The starting design is a 65-residue minibinder with two helices, and its target is a tail assembly chaperone. All structures and outcomes here are computed predictions, untested by experiment.

Target sequence: MATDKPTVHYSTAKLSKESKDVDPFRVALSNSKVITFPDLMALESEEAEELLDRIEQLRSTWNVLDDWLSKEDAALLRAEKLTRAQLLRLMKTASKYYQDEYADLGEAAASAR

Starting design: SDAELKIALLELMLAHVQLSYGKLSEAFDASGDGEERESLRAQMKMAQYIMSVYRKEIQKIKDAM

Predicted starting complex, target first:
């Protein structure tokens, strides 16, 4: 006797439900448009592997930003024409946002909230 | 310098993944035994691996400075 249906042990829809998203850093540009630095953990696995490969051969910060940001957001950021010092400051500010959010997770846990 | 910008970008990507790890760890601590808990454990291991890659690349650039 053949069964009418195969047993299904898992689904990709369940994987989507189990993901935990980070609230991305958002930057308001001089023209009031807003860009985001997308969640690196939400990249499809092939895209994530390609990004890691490009980092090992990193010739230009902009090549990595073009791959990480959406095409629209990368174009908007390029249009700001930031100096090297300004771009460096922006990246360090974004880093501090994520570091502060991470530290806040520890404080919330300690206060038993 | 070019090295400073590269390090800053990698540190940003590292900080991003570290926050993702923290969120996964909170969900893991709140989860009960089952498939969700094992999925969270696997995602945390992936985040740790990615962070290790970024840390290695940062150190390589610093060593070449």
């Amino acid at each position: 006797m053949a069964t009418d249906k195969p047993t299904v042990h898992y689904s990709t829809a369940k994987l989507s439900k189990e993901s935990k998203d980070v609230d991305p850093f958002r930057v308001a540009l001089s023209n009031s448009k807003v860009i985001t630095f997308p969640d690196l953990m939400a990249l499809e696995s092939e895209e994530a592997e390609e990004l890691l490969d490009r980092i090992e051969q990193l010739r230009s910060t902009w090549n990595v930003l073009d791959d990480w940001l959406s095409k629209e957001d990368a174009a908007l950021l390029r249009a700001e024409k930031l100096t090297r010092a300004q771009l460096l400051r922006l990246m360090k500010t974004a880093s501090k946002y994520y570091q502060d959010e991470y530290a806040d997770l520890g404080e919330a846990a300690a206060s038993a909230r | 310098s070019d090295a400073e910008l590269k390090i800053a970008l990698l540190e940003l990507m590292l900080a991003h993944v570290q926050l993702s790890y923290g969120k996964l760890s909170e969900a893991f601590d709140a989860s009960g035994d089952g498939e969700e808990r094992e999925s969270l454990r696997a995602q945390m291991k992936m985040a740790q691996y990615i962070m290790s890659v970024y840390r290695k690349e940062i150190q390589k650039i610093k060593d070449a400075m």

The binder's first helix makes most of the contact. Its Leu5, Leu9, Leu12 and Met13 lie along a hydrophobic surface that includes the target's Val64, Trp68 and Met91. Farther along, binder His16 meets the target loop around Asp39, and binder Leu19 rests against target Tyr98 and Tyr102. The second helix runs past the target's Leu52, Ile55 and Glu56. Each trial modifies the best design so far, called the template.

## Trial 1: Position 26

The binder is altered by changing glutamate 26 to tyrosine, and its predicted grip stays about as it was. This first-helix residue trades contact with target Leu105 for contact with Ala109, apparently an even exchange. The template is unchanged.

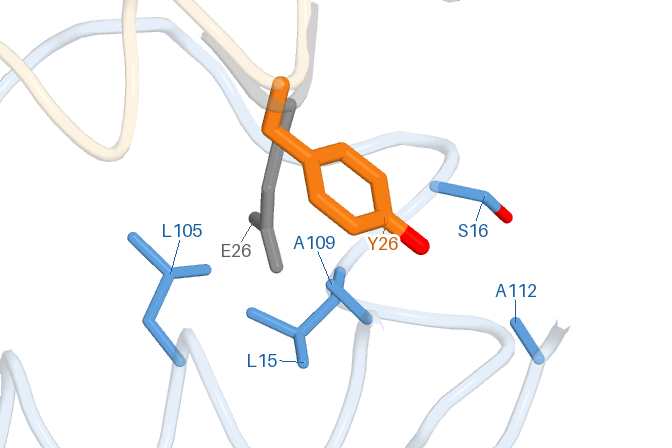
Glutamate 26 to tyrosine near target Leu105 and Ala109, with the old side chain gray, the new one orange and target residues blue. Dashes in these pictures mark polar contacts in a single prediction; the text follows the consensus of the predictions, so the two can differ.

## Trial 2: Positions 6 and 47

Judged against the template, lysine 6 to glutamine with alanine 47 to arginine confers no clear change in predicted binding. Position 6 shifts its packing and hydrogen bond from target Leu58 to Arg59, bonding to the backbone in both cases, while position 47 still meets target Met41. Neither substitution is kept.

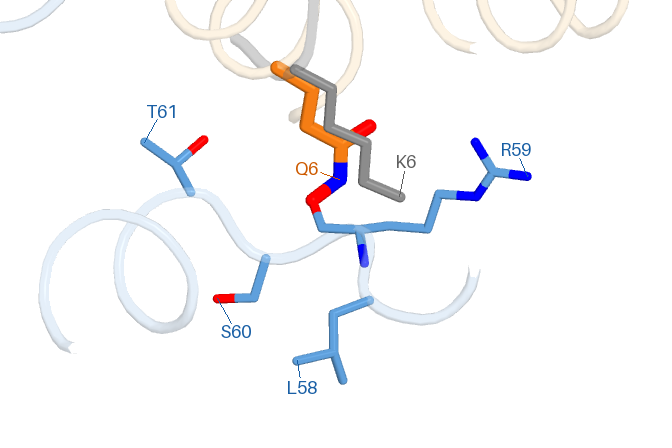
Lysine 6 to glutamine beside target Leu58 and Arg59.

## Trial 3: Position 27

With alanine 27 to glutamine on the binder, computed affinity roughly matches the template's. The alanine rests on target Lys20, whereas glutamine only grazes Ser19 in the same loop, seemingly finding no firm partner. Alanine stays.

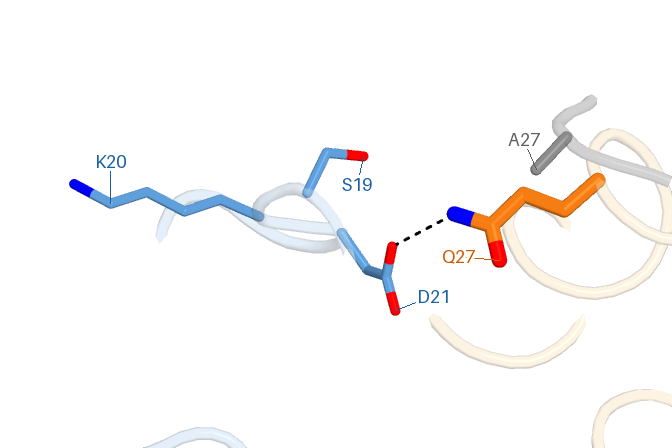
Alanine 27 to glutamine near target Ser19, Lys20 and Asp21.

## Trial 4: Position 12

Changing the binder's leucine 12 to glutamine greatly loosens its predicted grip. The leucine nestles among target Phe37, Trp68, Met91, Ala94 and Tyr98. The variant cannot be placed reliably, so its contacts are unknown, but burying a polar amide among these hydrophobic groups is probably costly. The substitution is dropped.

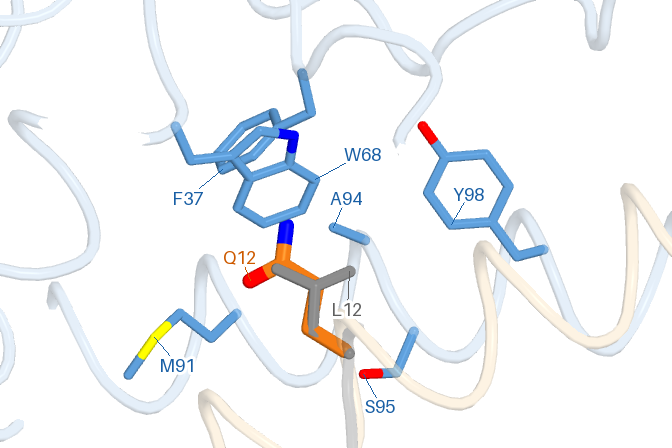
Leucine 12 to glutamine, overlaid on the template's pose among target Phe37, Trp68, Met91 and Tyr98.

## Trial 5: Position 27

Compared with the template, alanine 27 to lysine confers improved predicted binding. Lysine only brushes target Glu18 and Ser19, and binder positions 24 and 27 both lose touch with target Lys20, so the contacts do not explain the gain. Attraction to the target's acidic Glu18 and Asp21 may help, which would fit neutral glutamine making no difference. Lys27 joins the template.

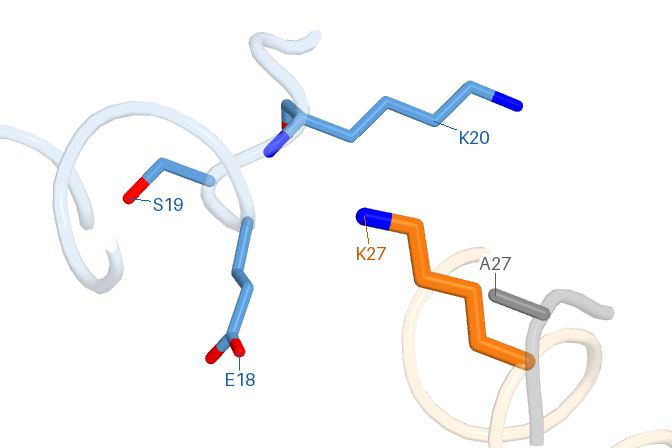
Alanine 27 to lysine near target Glu18, Ser19 and Lys20.

## Trial 6: Position 57

With glutamate 57 to glutamine on the binder, predicted affinity increases. Both side chains lie against target Ile55 and Glu56, but glutamine adds a hydrogen bond to the Ile55 backbone. It probably also relieves repulsion, since the starting design puts this glutamate close to the negative charge of target Glu56. Gln57 is carried forward.

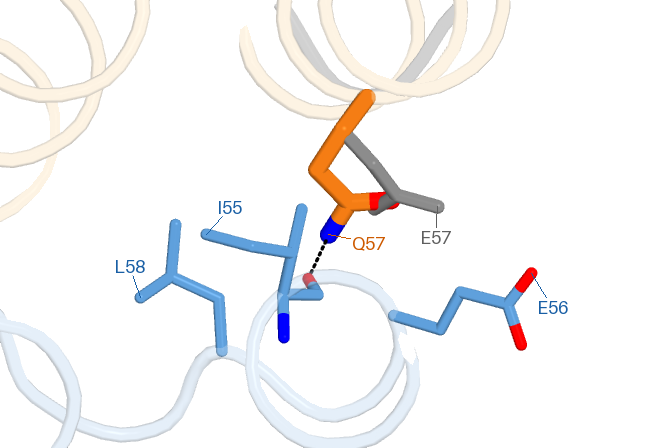
Glutamate 57 to glutamine beside target Ile55 and Glu56.

## Trial 7: Position 9

The binder is altered by changing leucine 9 to alanine, and its modelled grip loosens sharply. Leucine reaches target Thr61, Val64, Leu65, Trp68 and Met91, while alanine reaches only Met91. A methyl group likely leaves much of this hydrophobic hollow empty. The template keeps leucine.

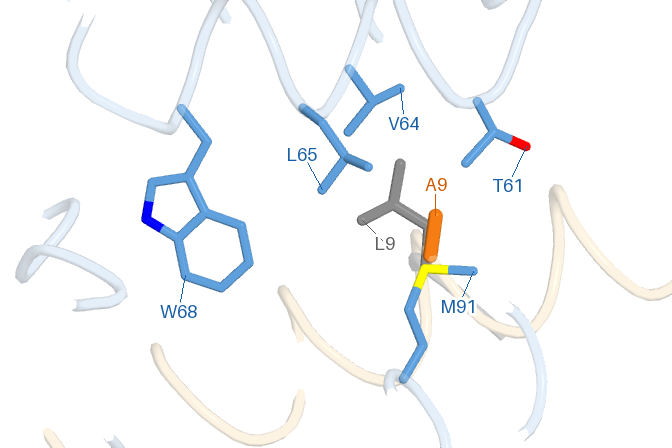
Leucine 9 to alanine among target Val64, Leu65, Trp68 and Met91.

## Trial 8: Positions 12 and 16

Judged against the template, leucine 12 to phenylalanine with histidine 16 to asparagine improves predicted binding. Phenylalanine keeps leucine's neighbors, and its ring may better fill the space among the target's aromatic Phe37, Trp68 and Tyr98. Where the template's histidine simply leans on the target loop, asparagine forms hydrogen bonds to Asp39 and the Leu40 backbone. Binder Ser20 also gains a hydrogen bond to target Asp39. Either substitution could be responsible, and both enter the template.

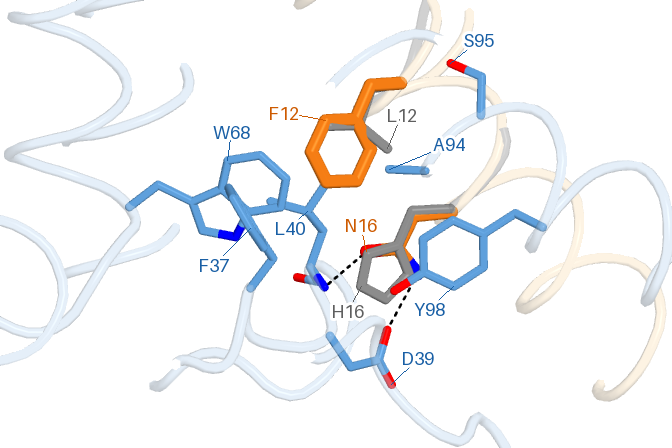
Leucine 12 to phenylalanine and histidine 16 to asparagine, with target Phe37, Asp39, Leu40, Trp68 and Tyr98.

## Trial 9: Positions 2 and 57

With aspartate 2 to tyrosine and glutamine 57 to asparagine, expected affinity is about level with the template's. Position 2 gives up a faint contact with target Arg84. The shorter amide at 57 keeps target Ile55 but loses its packing and hydrogen bond with target Glu56. A new salt bridge from binder Lys56 to that glutamate may compensate. Neither substitution is adopted.

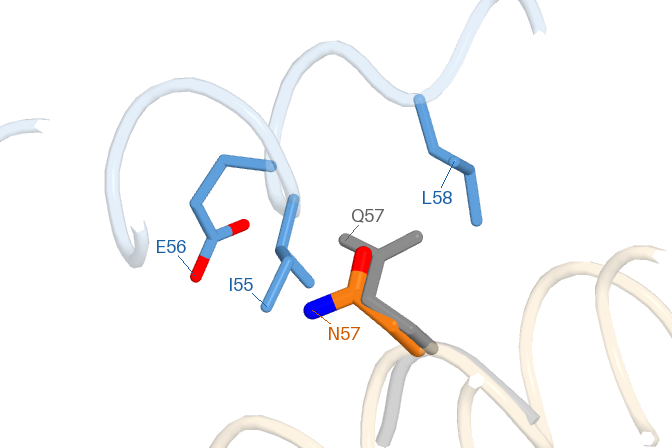
Glutamine 57 to asparagine beside target Ile55 and Glu56.

## Trial 10: Position 39

Changing the binder's serine 39 to asparagine leaves its predicted grip much as it was. This second-helix serine only skims target Glu18, and asparagine finds no lasting partner, so little seems to be at stake. Serine remains.

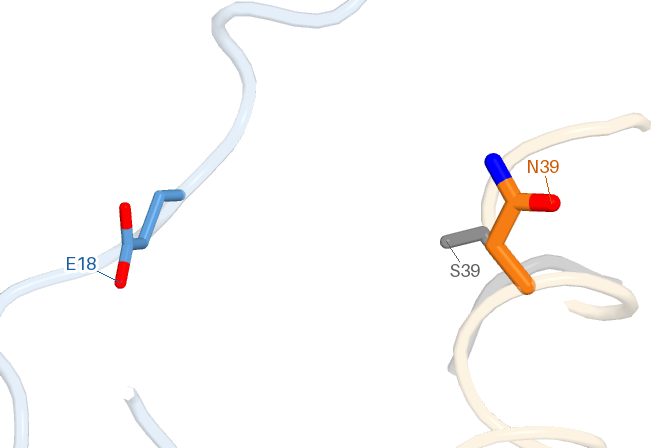
Serine 39 to asparagine near target Glu18.

## Trial 11: Positions 11 and 19

Relative to the template, glutamate 11 to aspartate with leucine 19 to glycine diminishes predicted binding. Either acid at 11 hardly reaches target Ser95. Leucine fits against target Val22, Tyr98, Glu101 and Tyr102, whereas glycine retains only a trace of that contact. Lost packing and glycine's tendency to destabilize helices are plausible causes, though the substitutions are not separated. Both are discarded.

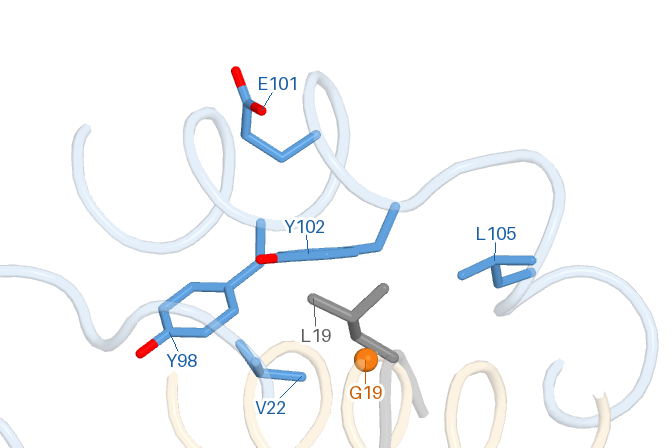
Leucine 19 to glycine among target Val22, Tyr98, Glu101 and Tyr102.

## Trial 12: Positions 6 and 15

With lysine 6 to valine and alanine 15 to phenylalanine, computed affinity falls far below the template's. The lysine touches target Leu58 and bonds to the Arg59 backbone, and the alanine sits against target Tyr98. No trustworthy bound arrangement emerges for the variant. The ring may crowd that tyrosine, or valine may suit the helix and neighboring loop poorly. Neither is kept.

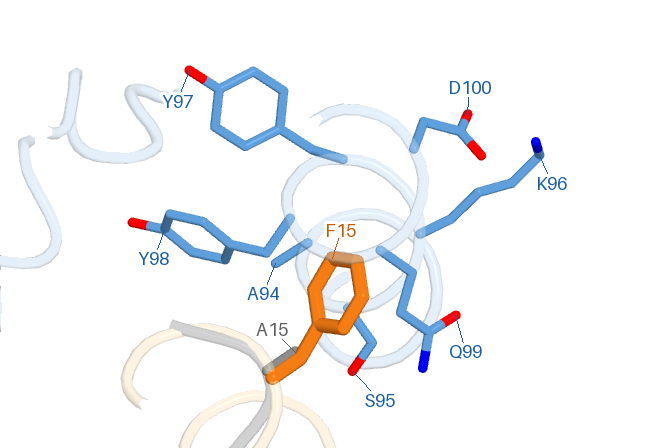
Alanine 15 to phenylalanine, overlaid on the template's pose near target Ser95, Tyr98 and Gln99.

## Trial 13: Position 39

The binder is altered by changing serine 39 to histidine, and its expected grip is essentially unchanged. Like asparagine, histidine loses the glancing contact with target Glu18 and settles on nothing else, suggesting a peripheral position. The template stands.

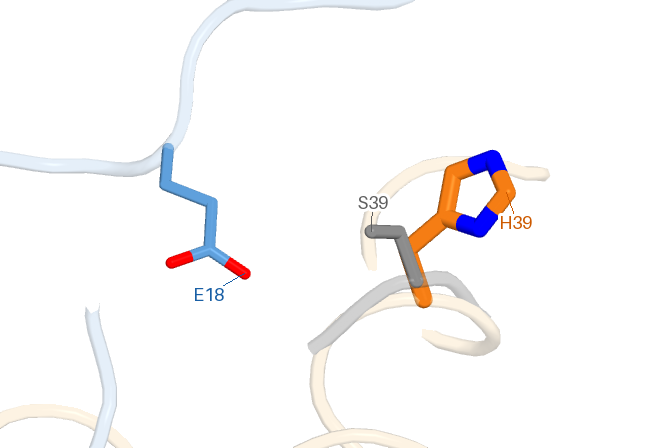
Serine 39 to histidine near target Glu18.

## Trial 14: Positions 12 and 19

Judged against the template, phenylalanine 12 to tyrosine with leucine 19 to phenylalanine confers much weaker predicted binding. Tyrosine gains a hydrogen bond to target Trp68 but loses target Met91, while the new ring at 19 keeps leucine's partners and adds target Leu105. Binder Ala8 and Leu9 lose touch with target Met91 and Trp68, respectively, so the added bulk may unseat the helix. Both substitutions are dropped.

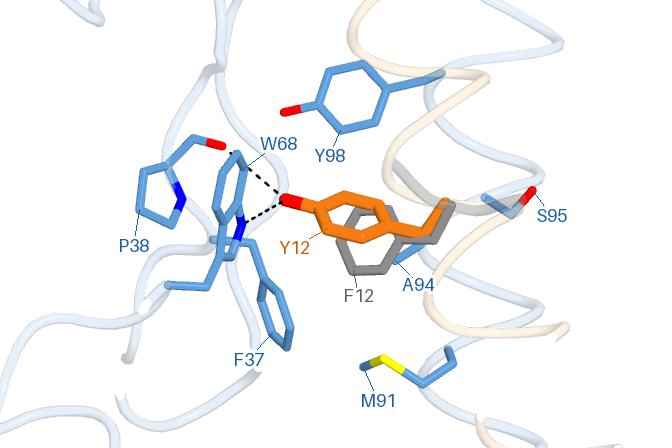
Phenylalanine 12 to tyrosine among target Phe37, Trp68, Met91 and Tyr98.

## Trial 15: Position 19

With leucine 19 to phenylalanine alone, predicted affinity decreases. The ring again adds target Leu105, but binder Lys23 loses its hold on target Asp21, and binder Asn16 trades its hydrogen bond to target Asp39 for bonds to Tyr98 and the Pro38 backbone. The larger residue seems to disturb its neighbors, and leucine stays. The steeper fall in trial 14 suggests that binder Tyr12 adds a cost there, perhaps by burying its hydroxyl.

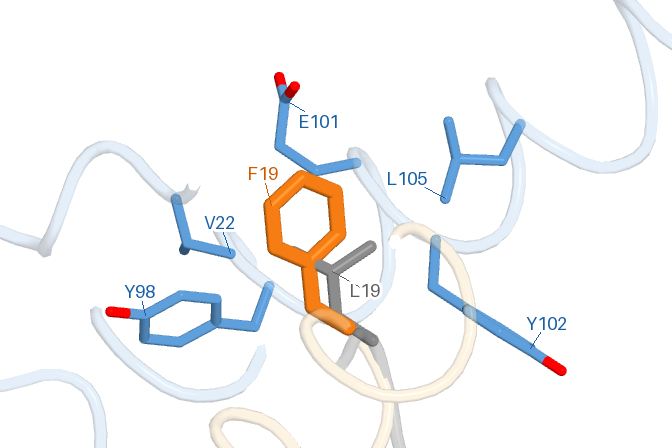
Leucine 19 to phenylalanine among target Val22, Tyr98, Tyr102 and Leu105.

## Trial 16: Position 20

Changing the binder's serine 20 to alanine keeps its modelled grip about the same. Contact with target Met41 survives, while the hydrogen bond to target Asp39 disappears. That bond seems dispensable, perhaps because water can replace it. The template retains serine.

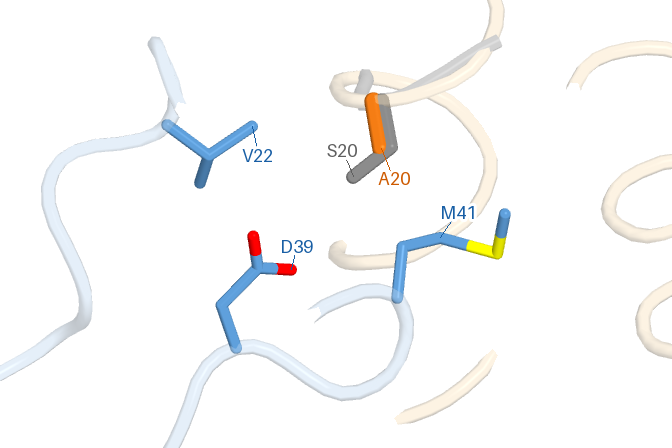
Serine 20 to alanine beside target Asp39 and Met41.

## Trial 17: Positions 26 and 50

Against the template, glutamate 26 to leucine with isoleucine 50 to methionine confers no clear change in predicted binding. Position 26 still meets target Leu105, and methionine keeps target Leu52 while extending to Leu40 and Met41. The wider reach brings no evident benefit, and neither substitution is kept.

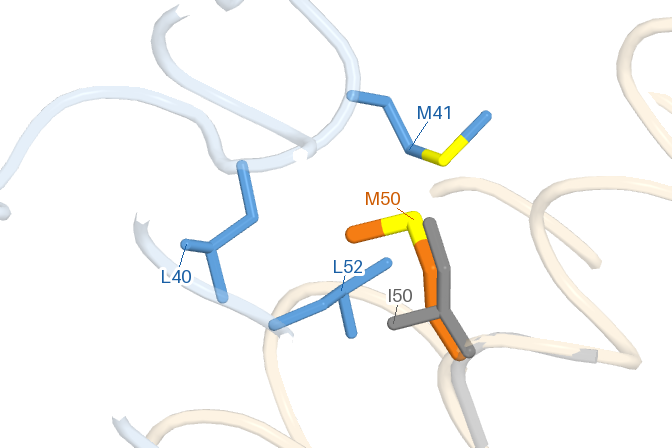
Isoleucine 50 to methionine near target Leu40, Met41 and Leu52.

## What this target wants

The best design comes from trial 8 and is predicted to bind far better than the start. It carries leucine 12 to phenylalanine, histidine 16 to asparagine, alanine 27 to lysine and glutamate 57 to glutamine.

Final design: SDAELKIALLEFMLANVQLSYGKLSEKFDASGDGEERESLRAQMKMAQYIMSVYRKQIQKIKDAM

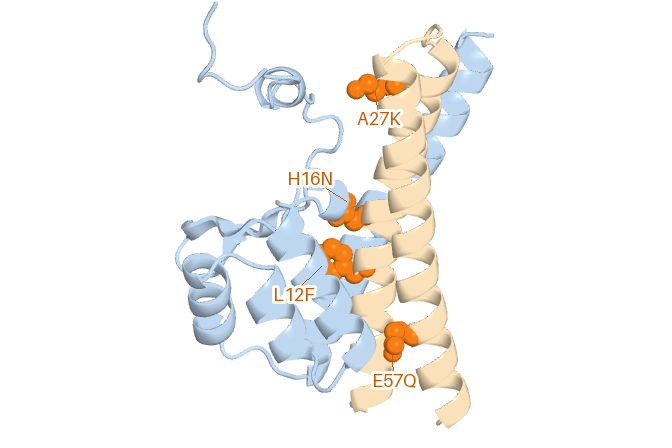
The final complex, with the target pale blue, the binder pale orange and side chains that differ from the start as orange spheres.

The predictions favor a closely fitted hydrophobic face on the binder's first helix: leucine at 9, leucine or phenylalanine at 12, and leucine at 19. Binder Leu5 and Met13 share this face, though neither is varied. Phe12 is favored as a pair with Asn16, whose small amide suits the target loop at Asp39 and Leu40.

At the edges, the predictions favor residues suited to the target's acidic patches. Binder Lys27 forms a salt bridge with target Asp21 and a hydrogen bond with target Ser19 in the final model, and a neutral amide at binder position 57 is preferred to an acid beside target Glu56. Binder positions 20, 26 and 39 tolerate the substitutions tried.

The changes to avoid in the binder are glutamine and probably tyrosine at 12, a small residue at 9, phenylalanine and probably glycine at 19, and valine at 6 combined with phenylalanine at 15. Along this helix, matching the size and polarity of each pocket appears to matter more than adding contacts.